The target is an HD domain-containing protein from Flavobacteriaceae. Its site is a group of helices and adjoining loops that present aromatic, aliphatic and charged side chains to the binder, a nanobody. Every structure and binding outcome described here is a computed prediction, not a laboratory measurement.

Target sequence: MSNIVDKTKEYCLKIIRESNCKYLAFHNEEHTLDVLRNVRIIGEYEKISERDMEILKIAALFHDTGFSLDYSCHEESSVILANNFLKQNNYKSDKLQTVISLILATKMPQNPMCEIEKILCDSDLFHLASDNFIVKNKLLRTEWENQINLKFEDLDWLNLNIEFLQNHKYKSNFGCIKLEKDKLKNIVLLEKEIKSKYSN

Starting nanobody: QVQLQESGGGLVQAGGSLRLSCAASGRTEGINIMAWFRQTPGKEREFVAAIILSTGTTLYADSVKGRLTISRGNAKNTVSLQMNVLKPDDTAVYYCAAIMNPFDPSDMYWGQGTQVTVSS

Predicted complex (target, then binder):
């Protein structure tokens, strides 16, 4: 017997695999699974309840499924997909509303109002602090150029990313304590790339 | 929520000029890039021009370089698109967009669009 998280995972990954999401350089199955893993990491550190962890995992699985319907409006589309699936599976109404709020909290500018919203937001942007940030950043640039046909010059891309990283603040206790210093290391890496390419 | 209001569209003869404007209102803190896209019937929206608000750096699609100029407007969070030497191929609905995050391009906010028609 599958629990609701397992059913949700199967459903969301099927949507991704059967849609153009599988061709996205960044917002593909790997990103969804990374965010799922990240909510577990942060949620365990924050010692959240099993109820809240279940809700977070479901929201993480759904949060980008809307890319299957429309690239430019994915959070709203993700909410539609989540609402329909969870109603069909008789998910408790208050939990369903919390999943919806979590998905919408990931839309920029992120302004989470409660602990679990903060956890999902930091889980979504976990890669800003990761060792593989440079690889993920290149995938995002590729996705921009392919999906929007907006081609940045290298220096403009680097400066735009540094500006965002400097202005961004992690919201959860884990984010503030663990992720901010690793994000700073990634800012330094970008600054070094500028120096190596454009100094003198 | 961010709201975008375009203005300045209309009918113009080939070789003519128009100036489009867009103003962002609402929760505008955090807008990094403002841009123009355009769409002809039966085709997908295509990028036209963008400006990085903090630096004033401009980016253009190859098809419009030298003819169209994006600039920051006088009021905060406004941009304009000066369109010169217009061609019939420039006929489209022009959409203003606001971009909050280079790490999630789907977080674009869109205006309702303004029609530009270039007669031969």
């Amino acid at each position: 017997m599958s629990n609701i998280v397992d059913k949700t995972k199967e459903y969301c990954l099927k949507i991704i695999r059967e849609s153009n999401c599988k061709y996205l350089a960044f917002h593909n199955e790997e990103h969804t699974l990374d965010v799922l893993r990240n909510v577990r990491i942060i949620g365990e550190y924050e010692k959240i309840s099993e109820r809240d962890m279940e809700i977070l995992k479901i929201a993480a699985l759904f949060h980008d499924t809307g890319f299957s319907l429309d690239y430019s409006c994915h959070e709203e589309s993700s909410v539609i997909l989540a609402n329909n699936f969870l109603k069909q599976n008789n998910y408790k109404s208050d939990k369903l509303q919390t999943v919806i709020s979590l998905i919408l909290a990931t839309k920029m500018p992120q302004n989470p109002m409660c602990e679990i919203e903060k956890i999902l937001c930091d889980s979504d942007l976990f890669h800003l602090a990761s060792d593989n940030f440079i690889v993920k950043n290149k995938l995002l640039r590729t996705e921009w150029e392919n999906q929007i046909n907006l081609k940045f010059e290298d220096l403009d891309w680097l400066n735009l990313n540094i500006e965002f990283l400097q202005n961004h603040k992690y919201k959860s206790n884990f984010g503030c304590i663990k992720l901010e210093k690793d994000k700073l290391k990634n800012i330094v890496l970008l600054e070094k790339e500028i120096k190596s390419k454009y100094s003198n | 929520q961010v709201q975008l209001q375009e203005s300045g569209g209309g009918l113009v003869q080939a070789g003519g000029s128009l100036r489009l404007s867009c103003a962002a209102s609402g929760r505008t803190e955090g807008i990094n890039i403002m841009a123009w896209f355009r769409q002809t019937p039966g085709k997908e929206r295509e990028f036209v021009a963008a400006i990085i608000l903090s630096t004033g750096t401009t980016l253009y699609a190859d098809s419009v370089k030298g003819r169209l100029t994006i600039s920051r407007g006088n009021a905060k969070n406004t941009v304009s698109l000066q369109m010169n030497v217009l061609k019939p191929d420039d006929t489209a609905v022009y959409y203003c967009a606001a971009i909050m995050n280079p790490f999630d391009p789907s977080d674009m906010y869109w205006g309702q669009g303004t029609q530009v028609t270039v007669s031969s």

Numbering runs sequentially along each chain rather than by an antibody scheme. Each mutant is made from, and compared with, the best nanobody so far, called the incumbent.

The first mutation, P105W, replaces a CDR3 proline that rests against target W144. In silico, it should lower affinity. The tryptophan keeps that contact and adds target I148, so contacts alone do not explain the loss. The loop may need proline's compact, rigid ring.

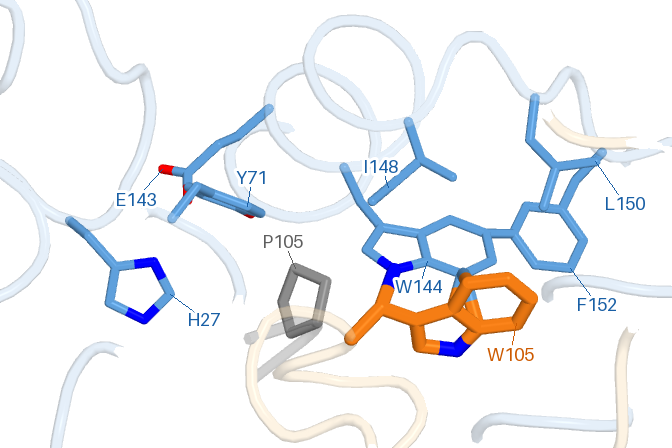
P105W near target W144 and I148, with the old side chain gray, the new one orange and target residues blue. Here and below, any dashes link polar atoms that lie close in one sampled model; the text goes by what most predictions agree on, which may be fewer bonds.

P102V alters another CDR3 proline, which touches target W157, L160 and F164 and hydrogen-bonds through its backbone to W144. This form is predicted to grip about as tightly and is not retained. Valine preserves the bond and trades target F164 for packing against W144 and N161, apparently an even exchange.

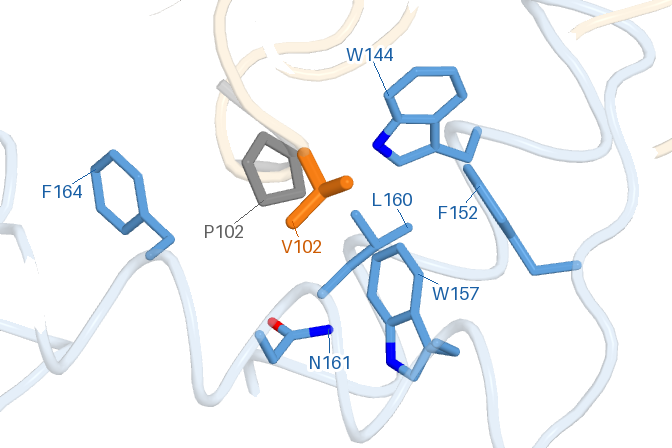
P102V among target W144, W157, L160, N161 and F164.

I99L exchanges a CDR3 isoleucine lying against target W144 for its isomer. Here, modelled binding stays about where it was, and isoleucine remains. Leucine meets the same tryptophan, suggesting that either branching pattern can cover the ring.

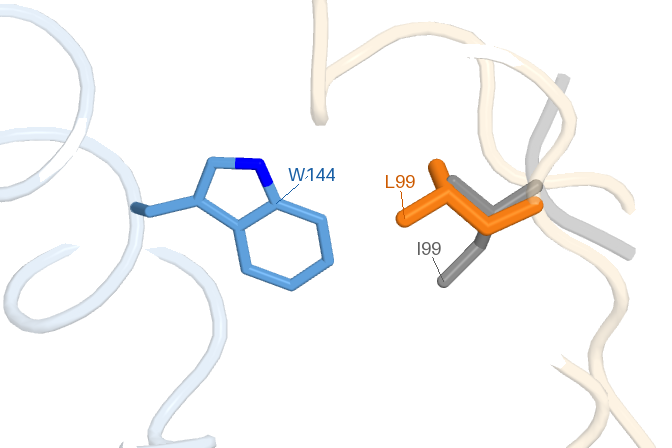
I99L beside target W144.

P102K+D107Y changes that same P102 along with a CDR3 aspartate, which lies near target E75, touches K107 and M108, and bonds to the latter's backbone. Under this pair, predicted affinity falls sharply. No reliable pose emerges. Burying lysine among hydrophobic residues is a plausible cost, but the two effects cannot be separated.

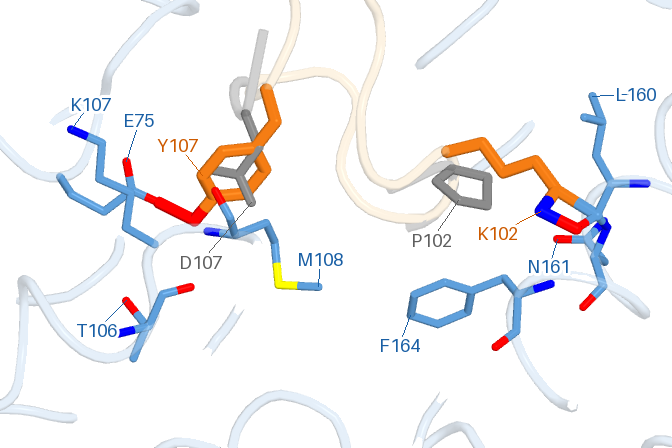
P102K+D107Y with target E75, K107, M108, L160 and F164.

S106T adds a methyl group to a CDR3 serine that contacts target F67 and Y71 and hydrogen-bonds to H74. In silico, affinity should be essentially unaltered, so the starting design stands. Threonine keeps the aromatic contacts but loses the bond, a loss that new packing by CDR1 and CDR2 may offset.

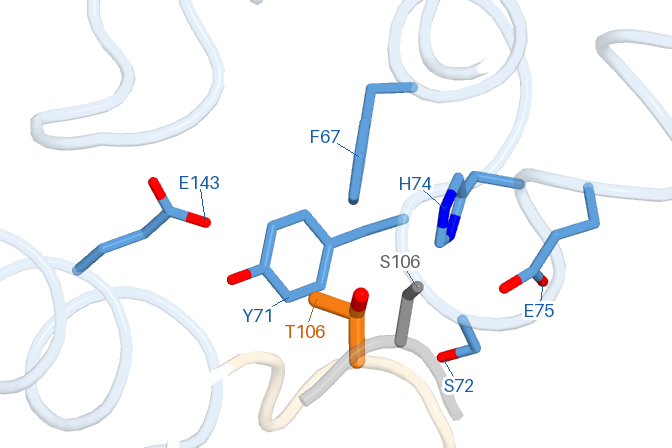
S106T beside target F67, Y71 and H74.

T57S removes a methyl group from a CDR2 threonine that only grazes target D156. The T57S form is predicted to grip more tightly and becomes the incumbent. Serine hydrogen-bonds to D156, probably because its unbranched side chain lets the hydroxyl turn toward the carboxylate.

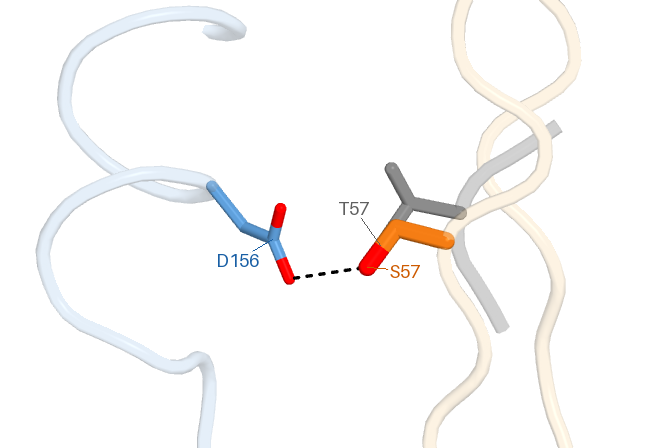
T57S beside target D156.

N32R+P102V revisits valine at the proline beside target W144, L160 and F164, and replaces a CDR1 asparagine that skims target L160, E163 and F164. With this pair, computed binding gets better, and both mutations are carried forward. Arginine forms a salt bridge with E163, which loses its hydrogen bond to binder S54, while valine contacts target W144, F152, W157 and L160. Since P102V alone is neutral in the starting design, the charge pair is the likelier source of the gain.

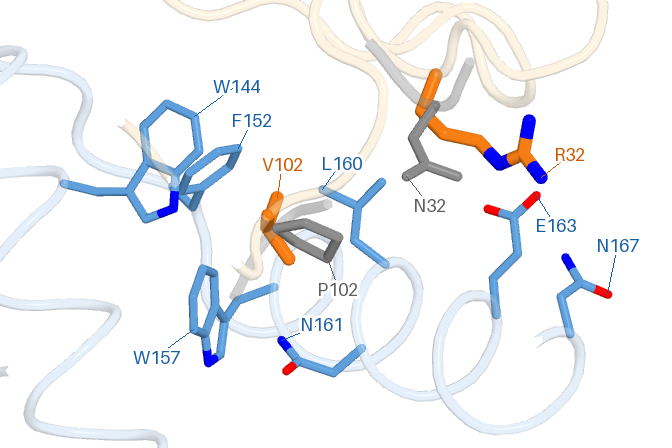
N32R+P102V with target W144, F152, W157, L160 and E163.

S106N puts an amide where serine meets target F67, Y71 and H74. Under S106N, predicted affinity holds roughly steady, and serine stays. Asparagine maintains all three contacts, including the hydrogen bond, so it seems to do the same job.

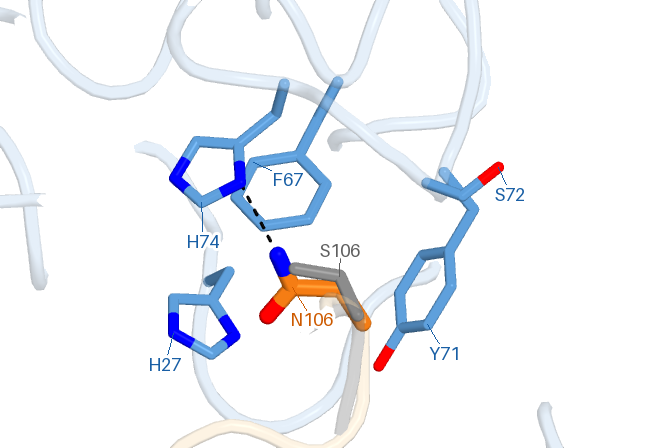
S106N near target F67, Y71 and H74.

D107S+Y109W changes two CDR3 residues. The aspartate lies near target E75 and bonds to the backbone of target M108, while the tyrosine brushes target M108 and P109. In silico, the pair should make little difference, and it is set aside. Serine makes scant contact and tryptophan leans on target K107. Relief of charge repulsion may balance the lost hydrogen bond.

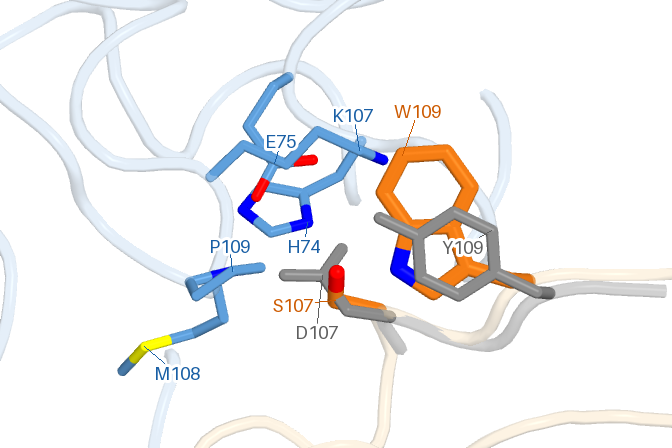
D107S+Y109W near target E75, K107, M108 and P109.

F103M replaces a CDR3 ring lodged among target L128, F133, L140, N161 and F164. The methionine form is expected to hold the target more tightly and becomes the incumbent. Of those partners it keeps only F164, while adding target M108, and binder D107 regains packing against target K107 and M108. A flexible hydrophobic chain may fit with less strain than the ring, though the contacts do not establish this.

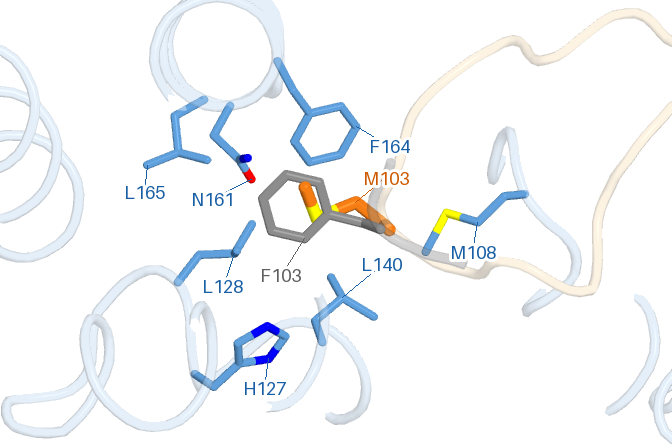
F103M among target M108, L128, L140, N161 and F164.

R32K substitutes lysine for the arginine paired with target E163. In this case, modelled binding stays much as it was, and arginine is kept. Lysine makes the same salt bridge, which suggests that positive charge matters more than the group carrying it.

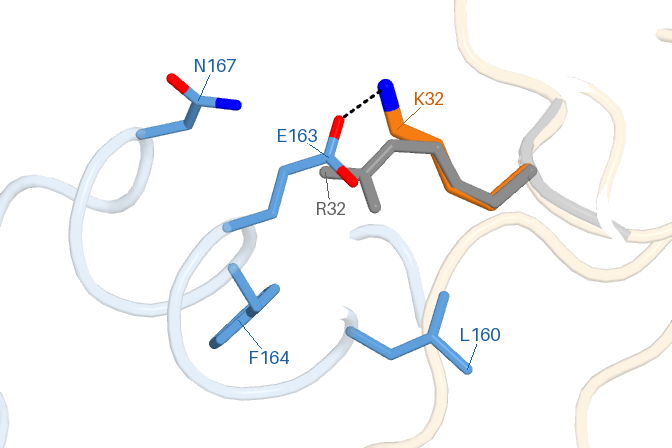
R32K beside target E163.

N101W+M108V alters two CDR3 residues: an asparagine against target M108 and F164, and the binder's own M108, against target W144 and I148. Under these mutations, predicted affinity goes down. Tryptophan leaves target M108 to lie along E163, F164 and N167, and valine no longer reaches I148. Either the added bulk or the shortened reach could be responsible.

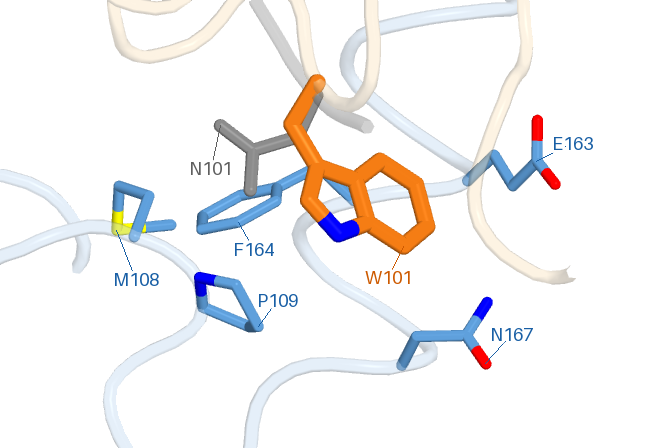
N101W with target M108, E163, F164 and N167.

A50S+N101L changes a CDR2 alanine that scarcely reaches target L150, together with the asparagine against target M108 and F164. In silico, the pair should lower affinity greatly. Both new residues keep the old partners, but binder V102 loses its backbone bond to target W144, and binder I33 and L59 lose hydrophobic contacts. The damage appears indirect and cannot be assigned to one mutation.

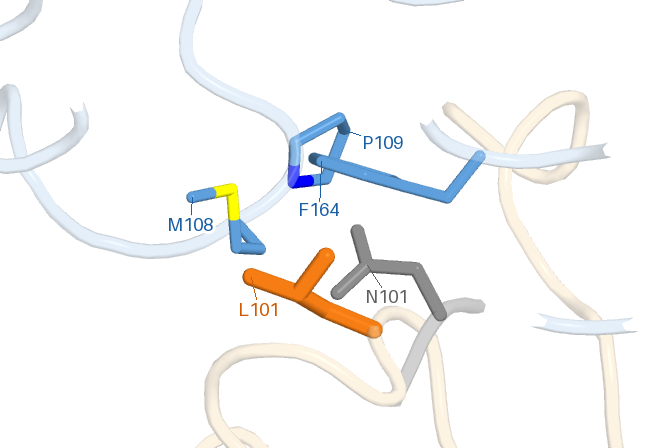
N101L beside target M108, P109 and F164.

R32N+A50V restores asparagine in place of the arginine bridging to target E163 and enlarges the alanine near target L150. This form is predicted to grip far less tightly. The salt bridge gives way to a hydrogen bond, and although the new valine contacts L150, binder I33 and V102 both lose target F152. Lost charge attraction and crowding at binder position 50 may each contribute.

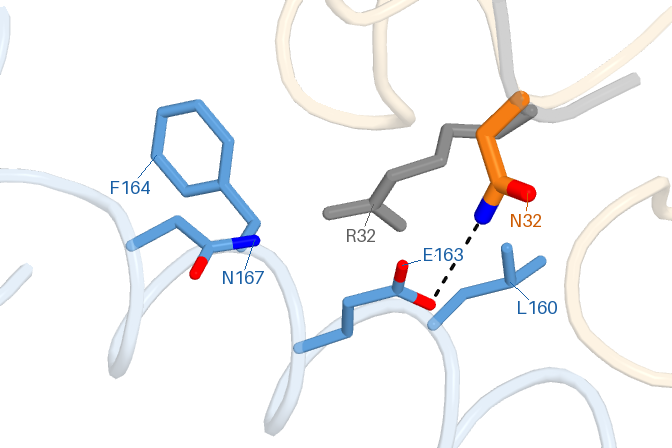
R32N near target L160, E163, F164 and N167.

V102L lengthens the valine seated among target W144, F152, W157 and L160. With leucine here, computed binding gets worse. All those contacts and the backbone bond persist, leaving no obvious cause, though the hollow may be too snug for an extra carbon.

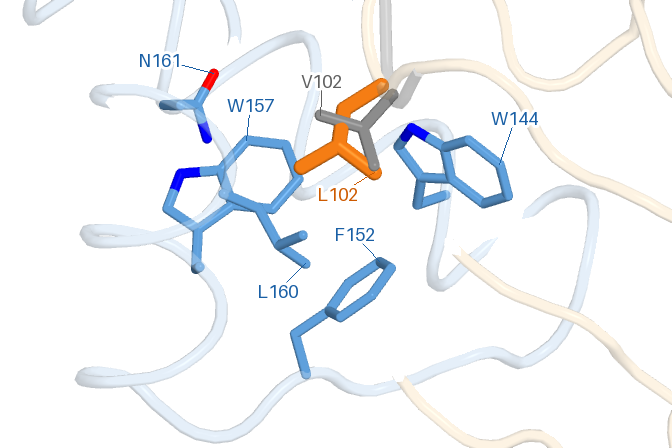
V102L among target W144, F152, W157 and L160.

P105K+Y109W replaces the proline that now touches target Y71, L140, E143, W144 and I148, and the tyrosine at the edge of target P109. Under this pair, predicted affinity drops steeply. Lysine abandons the proline's partners for target H74 and salt bridges with D64 and D124, while tryptophan contacts target K107 and bonds to the backbone of target M108. The new charge pairs probably cannot repay the lost packing and the cost of stripping water from lysine. Y109W is tolerated alongside D107S, which casts more suspicion on P105K.

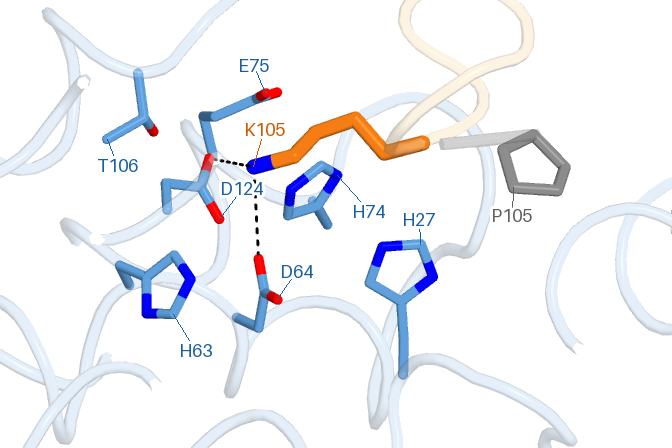
P105K near target D64, H74 and D124, with the old binder laid onto the new pose.

V102F places an aromatic ring where valine meets target W144, F152, W157 and L160. In silico, it should weaken binding. Phenylalanine gains target N161 and F164 but loses F152, and binder M103 and D107 no longer rest against target M108. As with leucine, excess size is the likely problem.

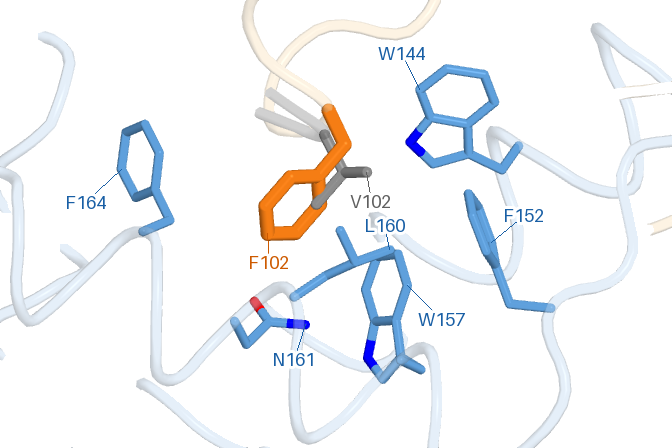
V102F among target W144, F152, W157, L160, N161 and F164.

The best design is therefore N32R+T57S+P102V+F103M. Its interface is modelled with confidence, and it is predicted to bind far better than the starting nanobody.

Final sequence: QVQLQESGGGLVQAGGSLRLSCAASGRTEGIRIMAWFRQTPGKEREFVAAIILSTGSTLYADSVKGRLTISRGNAKNTVSLQMNVLKPDDTAVYYCAAIMNVMDPSDMYWGQGTQVTVSS

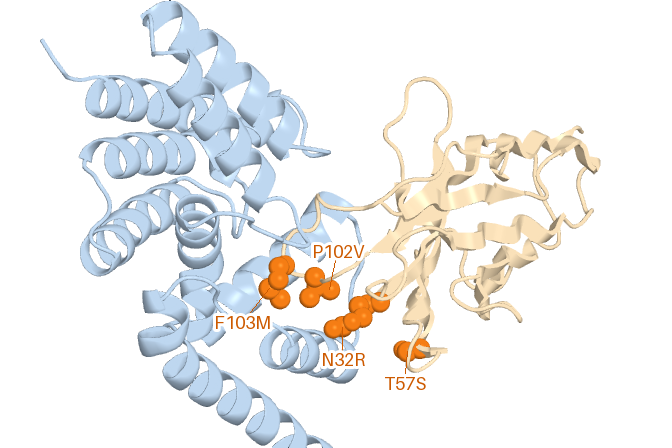
The final complex, with the target pale blue, the binder pale orange and side chains that differ from the start as orange spheres.

For this target, the predictions favor a closely fitted hydrophobic center with polar partners at its rim. CDR3 supplies most of the center: a compact valine or proline at 102 with its backbone bonded to target W144, methionine rather than phenylalanine at 103, proline at 105, and isoleucine or leucine at 99. Binder I33, F37, F47 and L59 extend the packing over target I148, L150 and F152. At the rim, binder position 32 does best with a positive charge facing target E163, and 57 with a serine facing target D156, while 106 accepts several small polar residues.

The predictions disfavor larger side chains at binder positions 102 and 105, even when they add contacts. Enlarging binder A50 or N101, or shortening binder M108, also calls for caution, although that evidence comes only from paired mutations.